Side-chain swaps in a minibinder against a bacterial HEPN domain protein

The site on this bacterial HEPN domain-containing protein posed a problem of mixed chemistry. Its helices and a short loop presented aromatic and aliphatic side chains among acidic and polar ones, so a binder had to cover the nonpolar surface while leaving the polar groups either a partner or access to water. Structures and outcomes here were all computed, and no affinity was measured.

Target sequence: MEDGFLQDIEALAERDGRFSGAAYLFVYDALQHTVEKLGKVSMPREQRHVSGRDLLYGISEHALDQFGPLTRTVFDHWGIRATRDFGEIVFNLVNDNLMTTTEDDRIEDFIDVFNFDEELDWKRRCSEFRRSTTPTPK

Starting binder, 64 residues: NREKLLEYLLMKTLKDMKKRFKKGKKEKKVSEEDLEAMKEFAESKSGRRAKILNEMADLYKEYA

In the starting model, the binder's first helix ran from target Asp29 past Leu25 and Phe26 to His77. Its second helix covered the target loop around Pro69, and its third reached Gln66, Leu70 and Thr73. Each mutant was made from and compared with the reference, meaning the best design so far, which was initially this starting binder.

Tyr8Phe/Leu9Lys was computed to be strongly unfavorable. Removing the hydroxyl at binder position 8 cost a hydrogen bond to target Glu10. Next to it on the first helix, Lys9 kept the leucine's contacts with target Leu25 and Phe26, lost Ala22, and formed a salt bridge to Asp29 and a hydrogen bond to Gln66. Placing a charge against nonpolar surface may have cost more than these bonds returned, although hydrogen bonds to target His77 and Asp65 also disappeared and neither swap was tested alone.

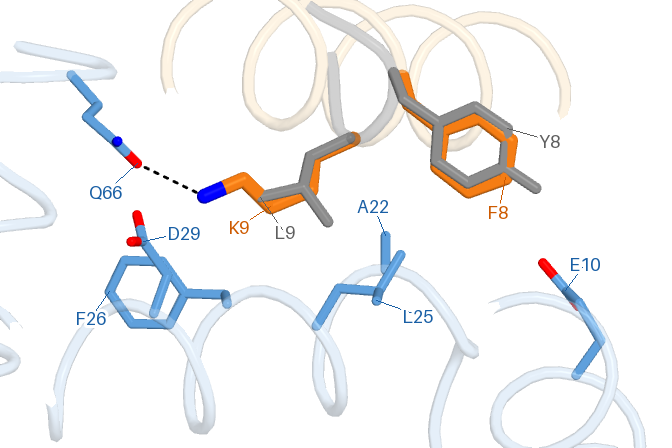
Leu9Lys and Tyr8Phe, with old side chains in gray, new ones in orange, and target residues including Glu10, Leu25, Phe26 and Asp29 in blue. Dashes in these pictures mark polar contacts in a single prediction; only those that persist from model to model count as bonds in the text.

The Arg2Leu/Met56Leu mutant was also computed to be strongly unfavorable. Leucine near the binder's amino terminus could not replace the arginine's salt bridges to target Asp29 and Glu36, and in the third helix Leu56 failed to keep the methionine's contact with target Leu70. Binder Asp16 and Tyr60 both lost hydrogen bonds to target His77. Which loss mattered was unclear.

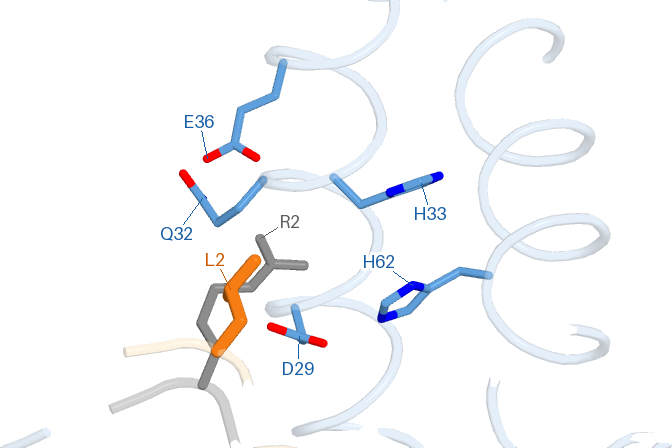
Arg2Leu beside target Asp29, Gln32, His33, Glu36 and His62.

Leu5Val/Leu9Ile was computed to be neutral and was not kept. Both swaps put beta-branched side chains in the first helix. Val5 stayed against target Leu25 and Asp29 but no longer reached Met1, while Ile9 held Leu25 and Phe26 and traded Ala22 for Trp78. The nonpolar patch remained covered, which may explain the lack of change.

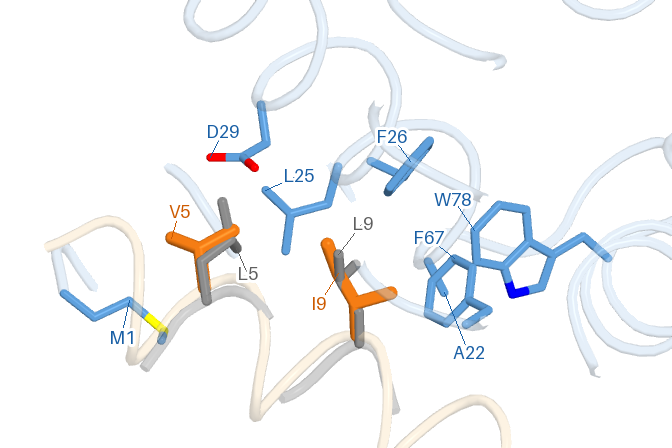
Leu9Ile and Leu5Val among target residues including Met1, Leu25, Phe26 and Trp78.

No appreciable change was computed for Leu9Val/Arg20Lys. The smaller Val9 touched target Leu25 and Trp78 but lost Ala22 and Phe26, and binder Leu6 picked up Phe26, perhaps in compensation. At the far end of the helix, Lys20 lay against target His77 without the arginine's hydrogen bond.

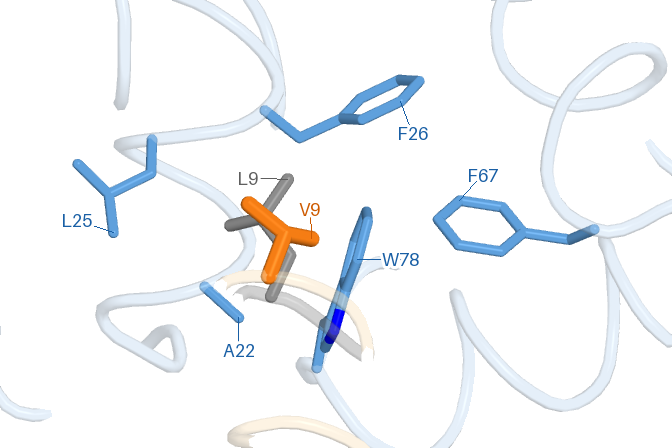
Leu9Val with target Ala22, Leu25, Phe26, Phe67 and Trp78.

Leu6Phe/Leu53Gln was computed to be unfavorable. Binder Leu6 had touched target Gln66, and the larger ring added Phe26, His62 and Phe67. In the third helix, however, the polar Gln53 only grazed target Leu70, where leucine had rested. Losing that nonpolar contact may have outweighed the gains, though the ring could also have been a poor fit.

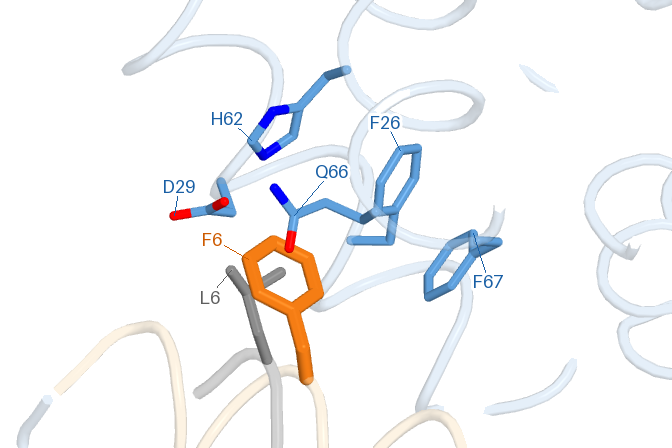
Leu6Phe with target Phe26, Asp29, His62, Gln66 and Phe67.

The prediction for Leu5Asp/Phe41Leu was neutral. Asp5 withdrew from target Leu25 and Asp29, keeping Met1. In the second helix, Phe41 had spread across target Gln66 through Pro69 and onto Trp122, whereas leucine touched only Phe67. New contacts elsewhere, including binder Met17 with target Val74 and binder Val30 with target Leu70, may have offset these losses.

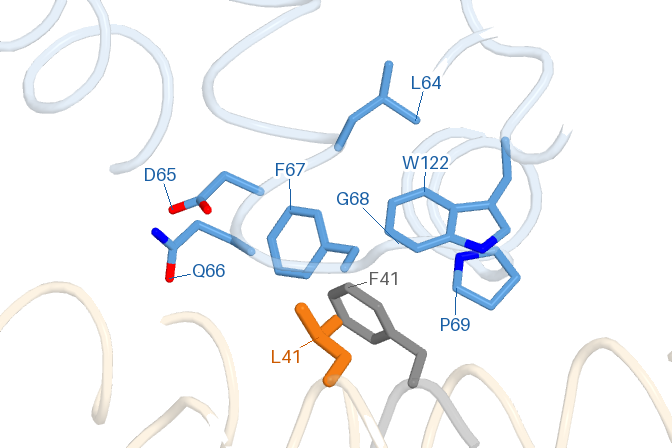
Phe41Leu beside target Leu64 through Pro69 and Trp122.

On its own, Met38Leu was computed to be unfavorable. This second-helix methionine had lain across target Pro69 and Leu70, and leucine kept only Leu70. Binder Asp16 and Arg20 also lost their hydrogen bonds to target His77. Since both side chains are nonpolar, the loop probably suited methionine's length and flexibility.

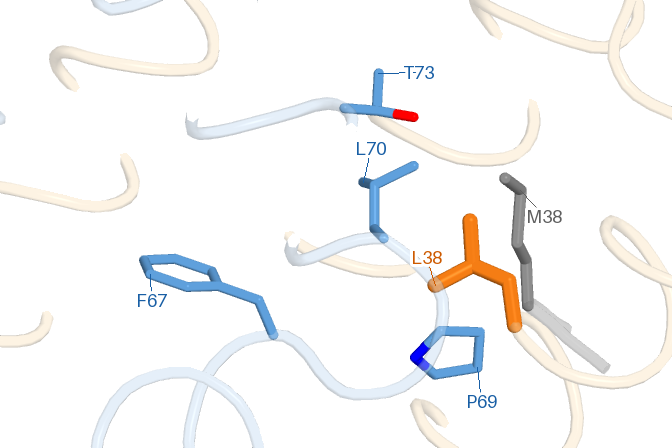
Met38Leu with target Phe67, Pro69, Leu70 and Thr73.

Leu10Ile/Met38Val was likewise computed to be unfavorable. Ile10 in the first helix still met target Phe67, and Val38 still met Pro69 and Leu70, so the contacts did not explain the result. Beta-branched residues are generally less comfortable in helices, a cost that could have applied to either swap.

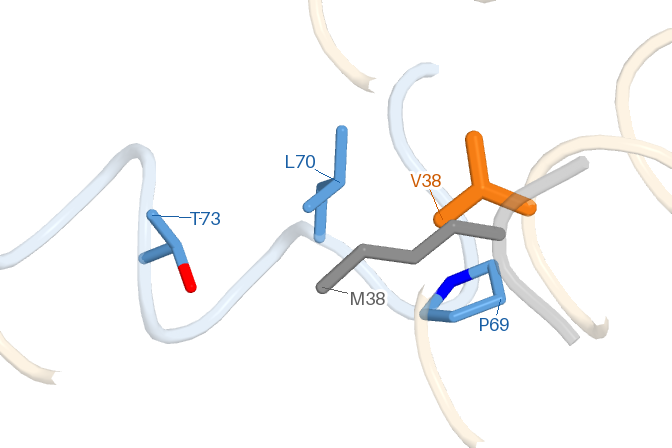
Met38Val with target Pro69, Leu70 and Thr73.

A strongly unfavorable result was computed for Met17His/Leu53Ser. In the reference, binder Met17 rested on target His77 and binder Leu53 on target Leu70. The mutant could not be placed reliably on the target, so its contacts were unknown. Making both positions more polar may have weakened the interface or the binder's own fold.

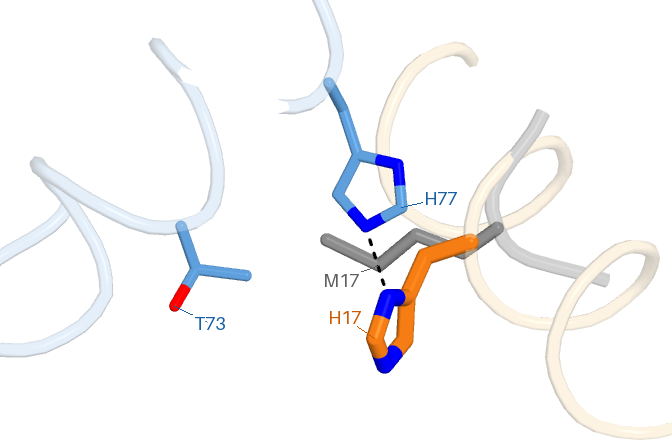
Met17His near target Thr73 and His77.

Arg20Val was computed to be neutral. Valine kept contact with target His77 but could not hydrogen-bond to it, and the bonds from binder Asp16 and Tyr60 to that histidine went as well. These polar links therefore seemed to contribute little to the reference's predicted binding.

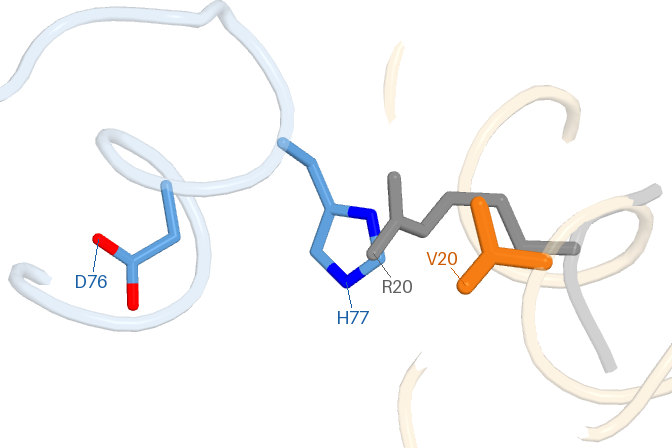
Arg20Val beside target Asp76 and His77.

Arg20Lys/Asn54Lys also made little computed difference. Lys20 only brushed target Asp76 and His77, and position 54 in the third helix had no lasting contact with the target before or after. This again suggested that the arginine's hydrogen bond was dispensable.

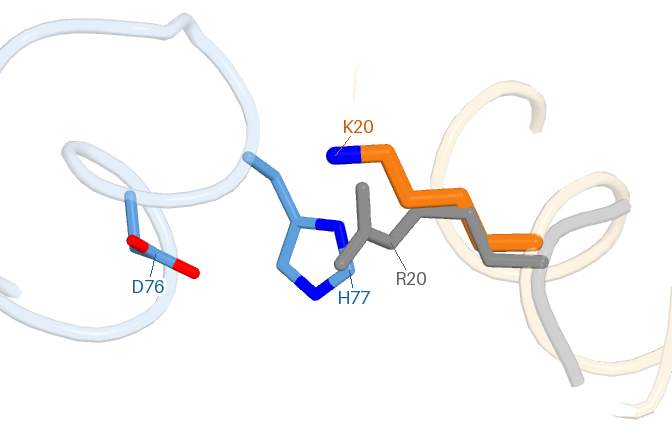
Arg20Lys beside target Asp76 and His77.

The Asn1Asp/Arg2Glu mutant was computed to be neutral. Asp1 scarcely reached target Met1. Glu2 gave up the salt bridges to target Asp29 and Glu36 and sat against Asp29 despite their like charges. Tolerance of this reversal argued that the lost bridges alone did not account for the earlier Arg2Leu/Met56Leu result.

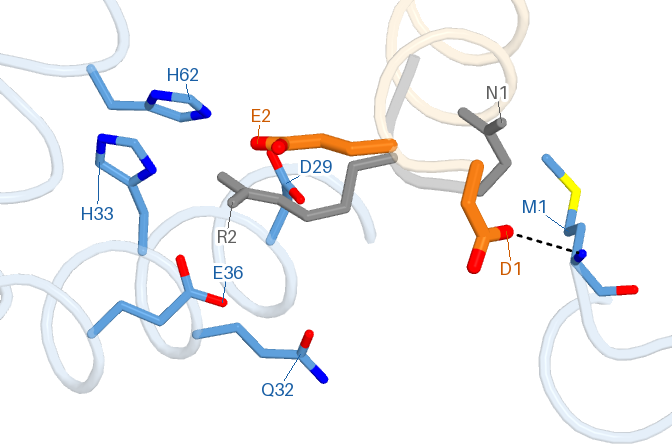
Arg2Glu and Asn1Asp with target residues including Met1, Asp29 and Glu36.

Leu5Arg left the prediction essentially unchanged. Arg5 lost target Met1, stayed along Leu25 and Asp29, and formed a salt bridge to Asp29. Binder Arg2 lost its own bridge to that aspartate, so the new ion pair apparently just replaced the old one.

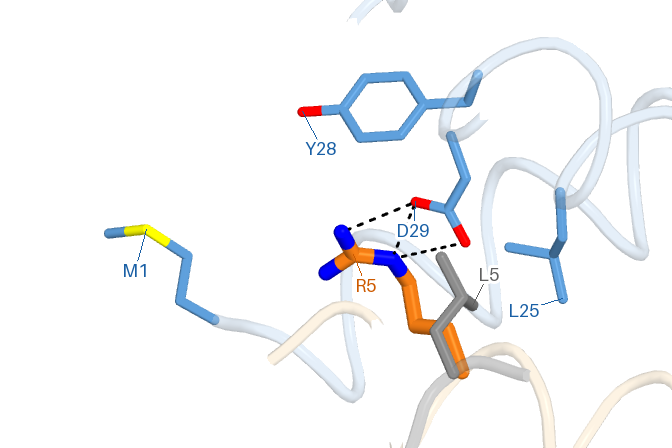
Leu5Arg with target Met1, Leu25, Tyr28 and Asp29.

Arg20Ile/Glu33Asp was computed to be unfavorable. Ile20 touched target His77 without a hydrogen bond, much as valine had. In the second helix, Asp33, one methylene shorter than glutamate, no longer formed a salt bridge to target Lys123. Given the earlier tolerance at position 20, the shorter acid was the likelier cause, although it was not tested separately.

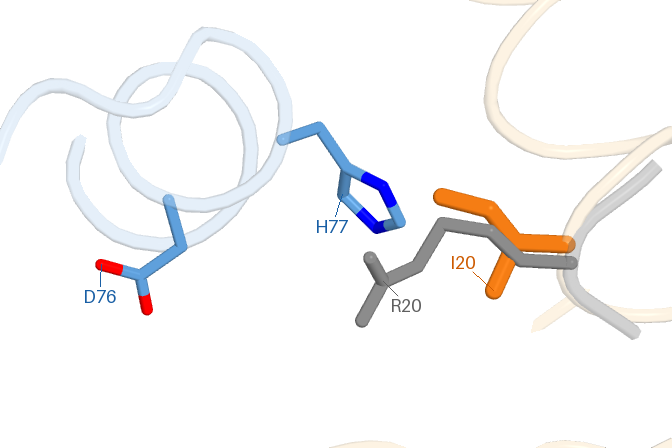
Arg20Ile beside target Asp76 and His77.

For Arg2Lys/Leu5Glu, the computed effect was unfavorable, and the starting binder remained the reference. Lys2 made neither of the arginine's salt bridges. Glu5 left target Leu25 and brought negative charge near Asp29. Repulsion may have contributed, but acids at positions 2 and 5 had been tolerated in other mutants, so charge alone was an incomplete explanation.

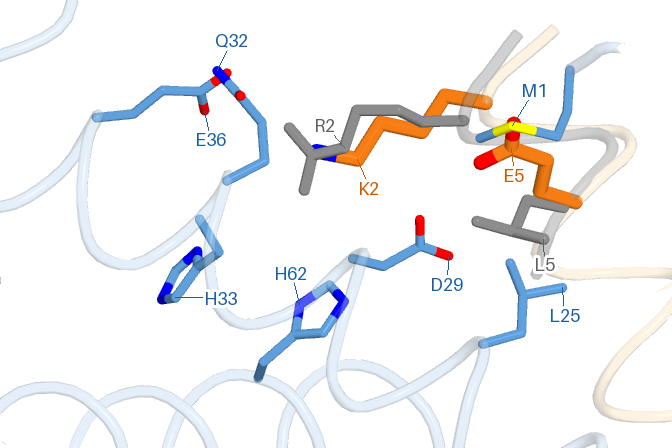
Leu5Glu and Arg2Lys with target residues including Met1, Leu25, Asp29 and Glu36.

Leu9Ile/Met56Ile was computed to be favorable and became the reference. Ile9 again exchanged target Ala22 for Trp78 while keeping Leu25 and Phe26, and Ile56 retained only a glancing contact with Leu70. Along the first helix, binder Leu6, Tyr8 and Met17 gained contacts with target His62, Leu6 and Val74, respectively, though Tyr8 lost its hydrogen bond to Glu10. The helix may have settled more closely onto the target. Because Leu9Ile had been neutral alongside Leu5Val, neither swap could take sole credit.

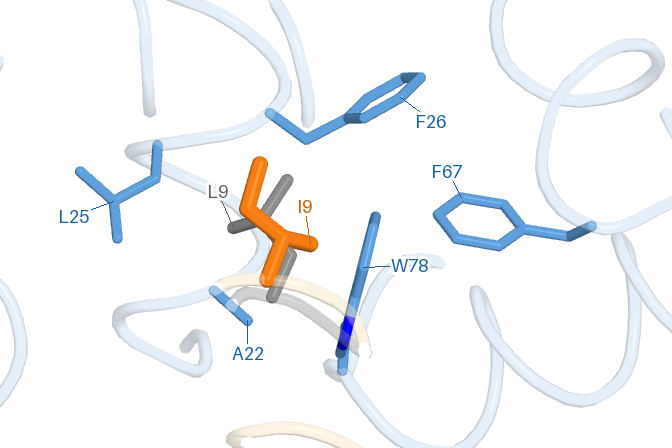
Leu9Ile with target Ala22, Leu25, Phe26, Phe67 and Trp78.

Added to that reference, Val30Pro was computed to be favorable and was carried forward. In the loop between the binder's first and second helices, proline touched target Leu70 and Thr73 just as valine had. Nearby, binder Asp34 gained contact with target Pro69 and binder Leu35 with target Leu70, while a salt bridge from binder Lys28 to target Asp76 was lost. Proline restricts the backbone, and it may have held the start of the second helix in a better position.

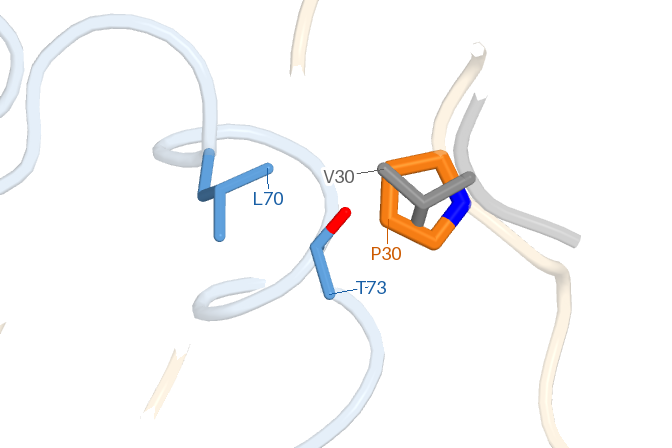
Val30Pro beside target Leu70 and Thr73.

Leu6Met/Asp16Ser was computed to be favorable against the proline-containing reference, and both swaps were kept. Met6 left target Asp29, retained His62 and Gln66, and reached Phe26 and Phe67, aromatic rings that suit a flexible, sulfur-containing chain. Asp16 had hardly touched target His77 in this reference, whereas serine sat against it and formed a hydrogen bond. The backbone of binder Met17 also bonded to His77, and binder Tyr8 regained its bond to target Glu10. Either swap, or both, could have supplied the gain.

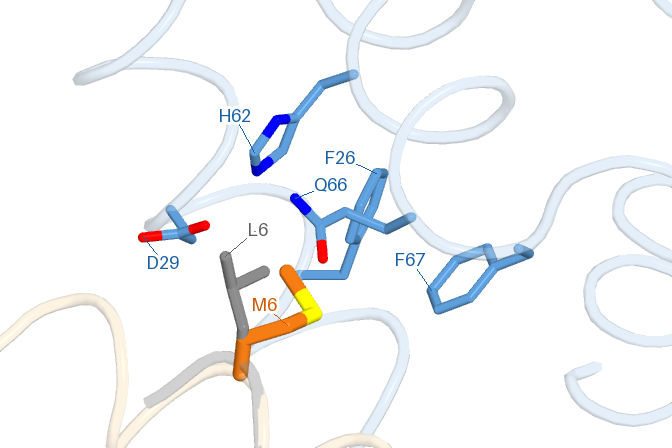
Leu6Met with target Phe26, Asp29, His62, Gln66 and Phe67.

The best design overall was therefore Leu6Met/Leu9Ile/Asp16Ser/Val30Pro/Met56Ile. It was computed to be far more favorable than the starting binder, and its interface was predicted with confidence.

Final binder: NREKLMEYILMKTLKSMKKRFKKGKKEKKPSEEDLEAMKEFAESKSGRRAKILNEIADLYKEYA

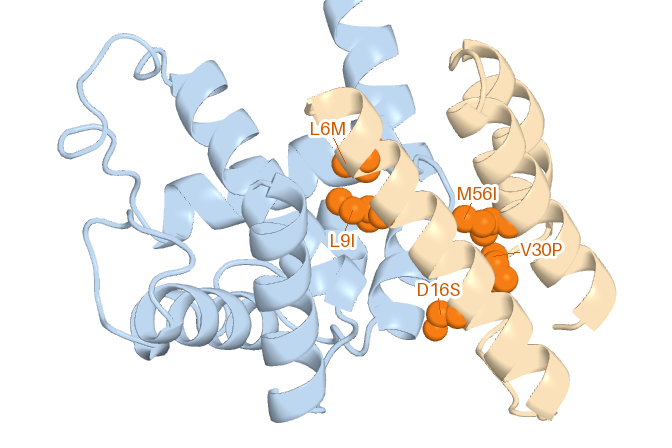
The whole final complex, with the target in pale blue, the binder in pale orange, and side chains that differ from the start as orange spheres.

Taken together, the predictions favored a first helix with a nonpolar face toward target Leu25, Phe26, Phe67, Val74 and Trp78, supplied by binder Met6, Ile9, Leu10 and Met17. Hydroxyl groups bordered that face, with binder Tyr8, Thr13 and Ser16 bonding to target Glu10, Trp78 and His77, respectively. Around target Pro69 and Leu70, the predictions favored proline at binder position 30 and methionine at 38, the preferences best supported by single swaps. Binder Phe41 covered the same loop broadly, although leucine was tolerated in one pairing, and glutamate at position 33 appeared to have the reach needed for target Lys123.

Binder positions 2, 5 and 20 accepted varied side chains, though not in every combination. The predictions argued against shorter, branched residues at position 38 and, on the weaker evidence of paired swaps, against a charge at 9, a polar residue at 53 or a shorter acid at 33. Overall, they favored well-fitted nonpolar contacts edged by uncharged hydrogen-bonding groups over additional salt bridges.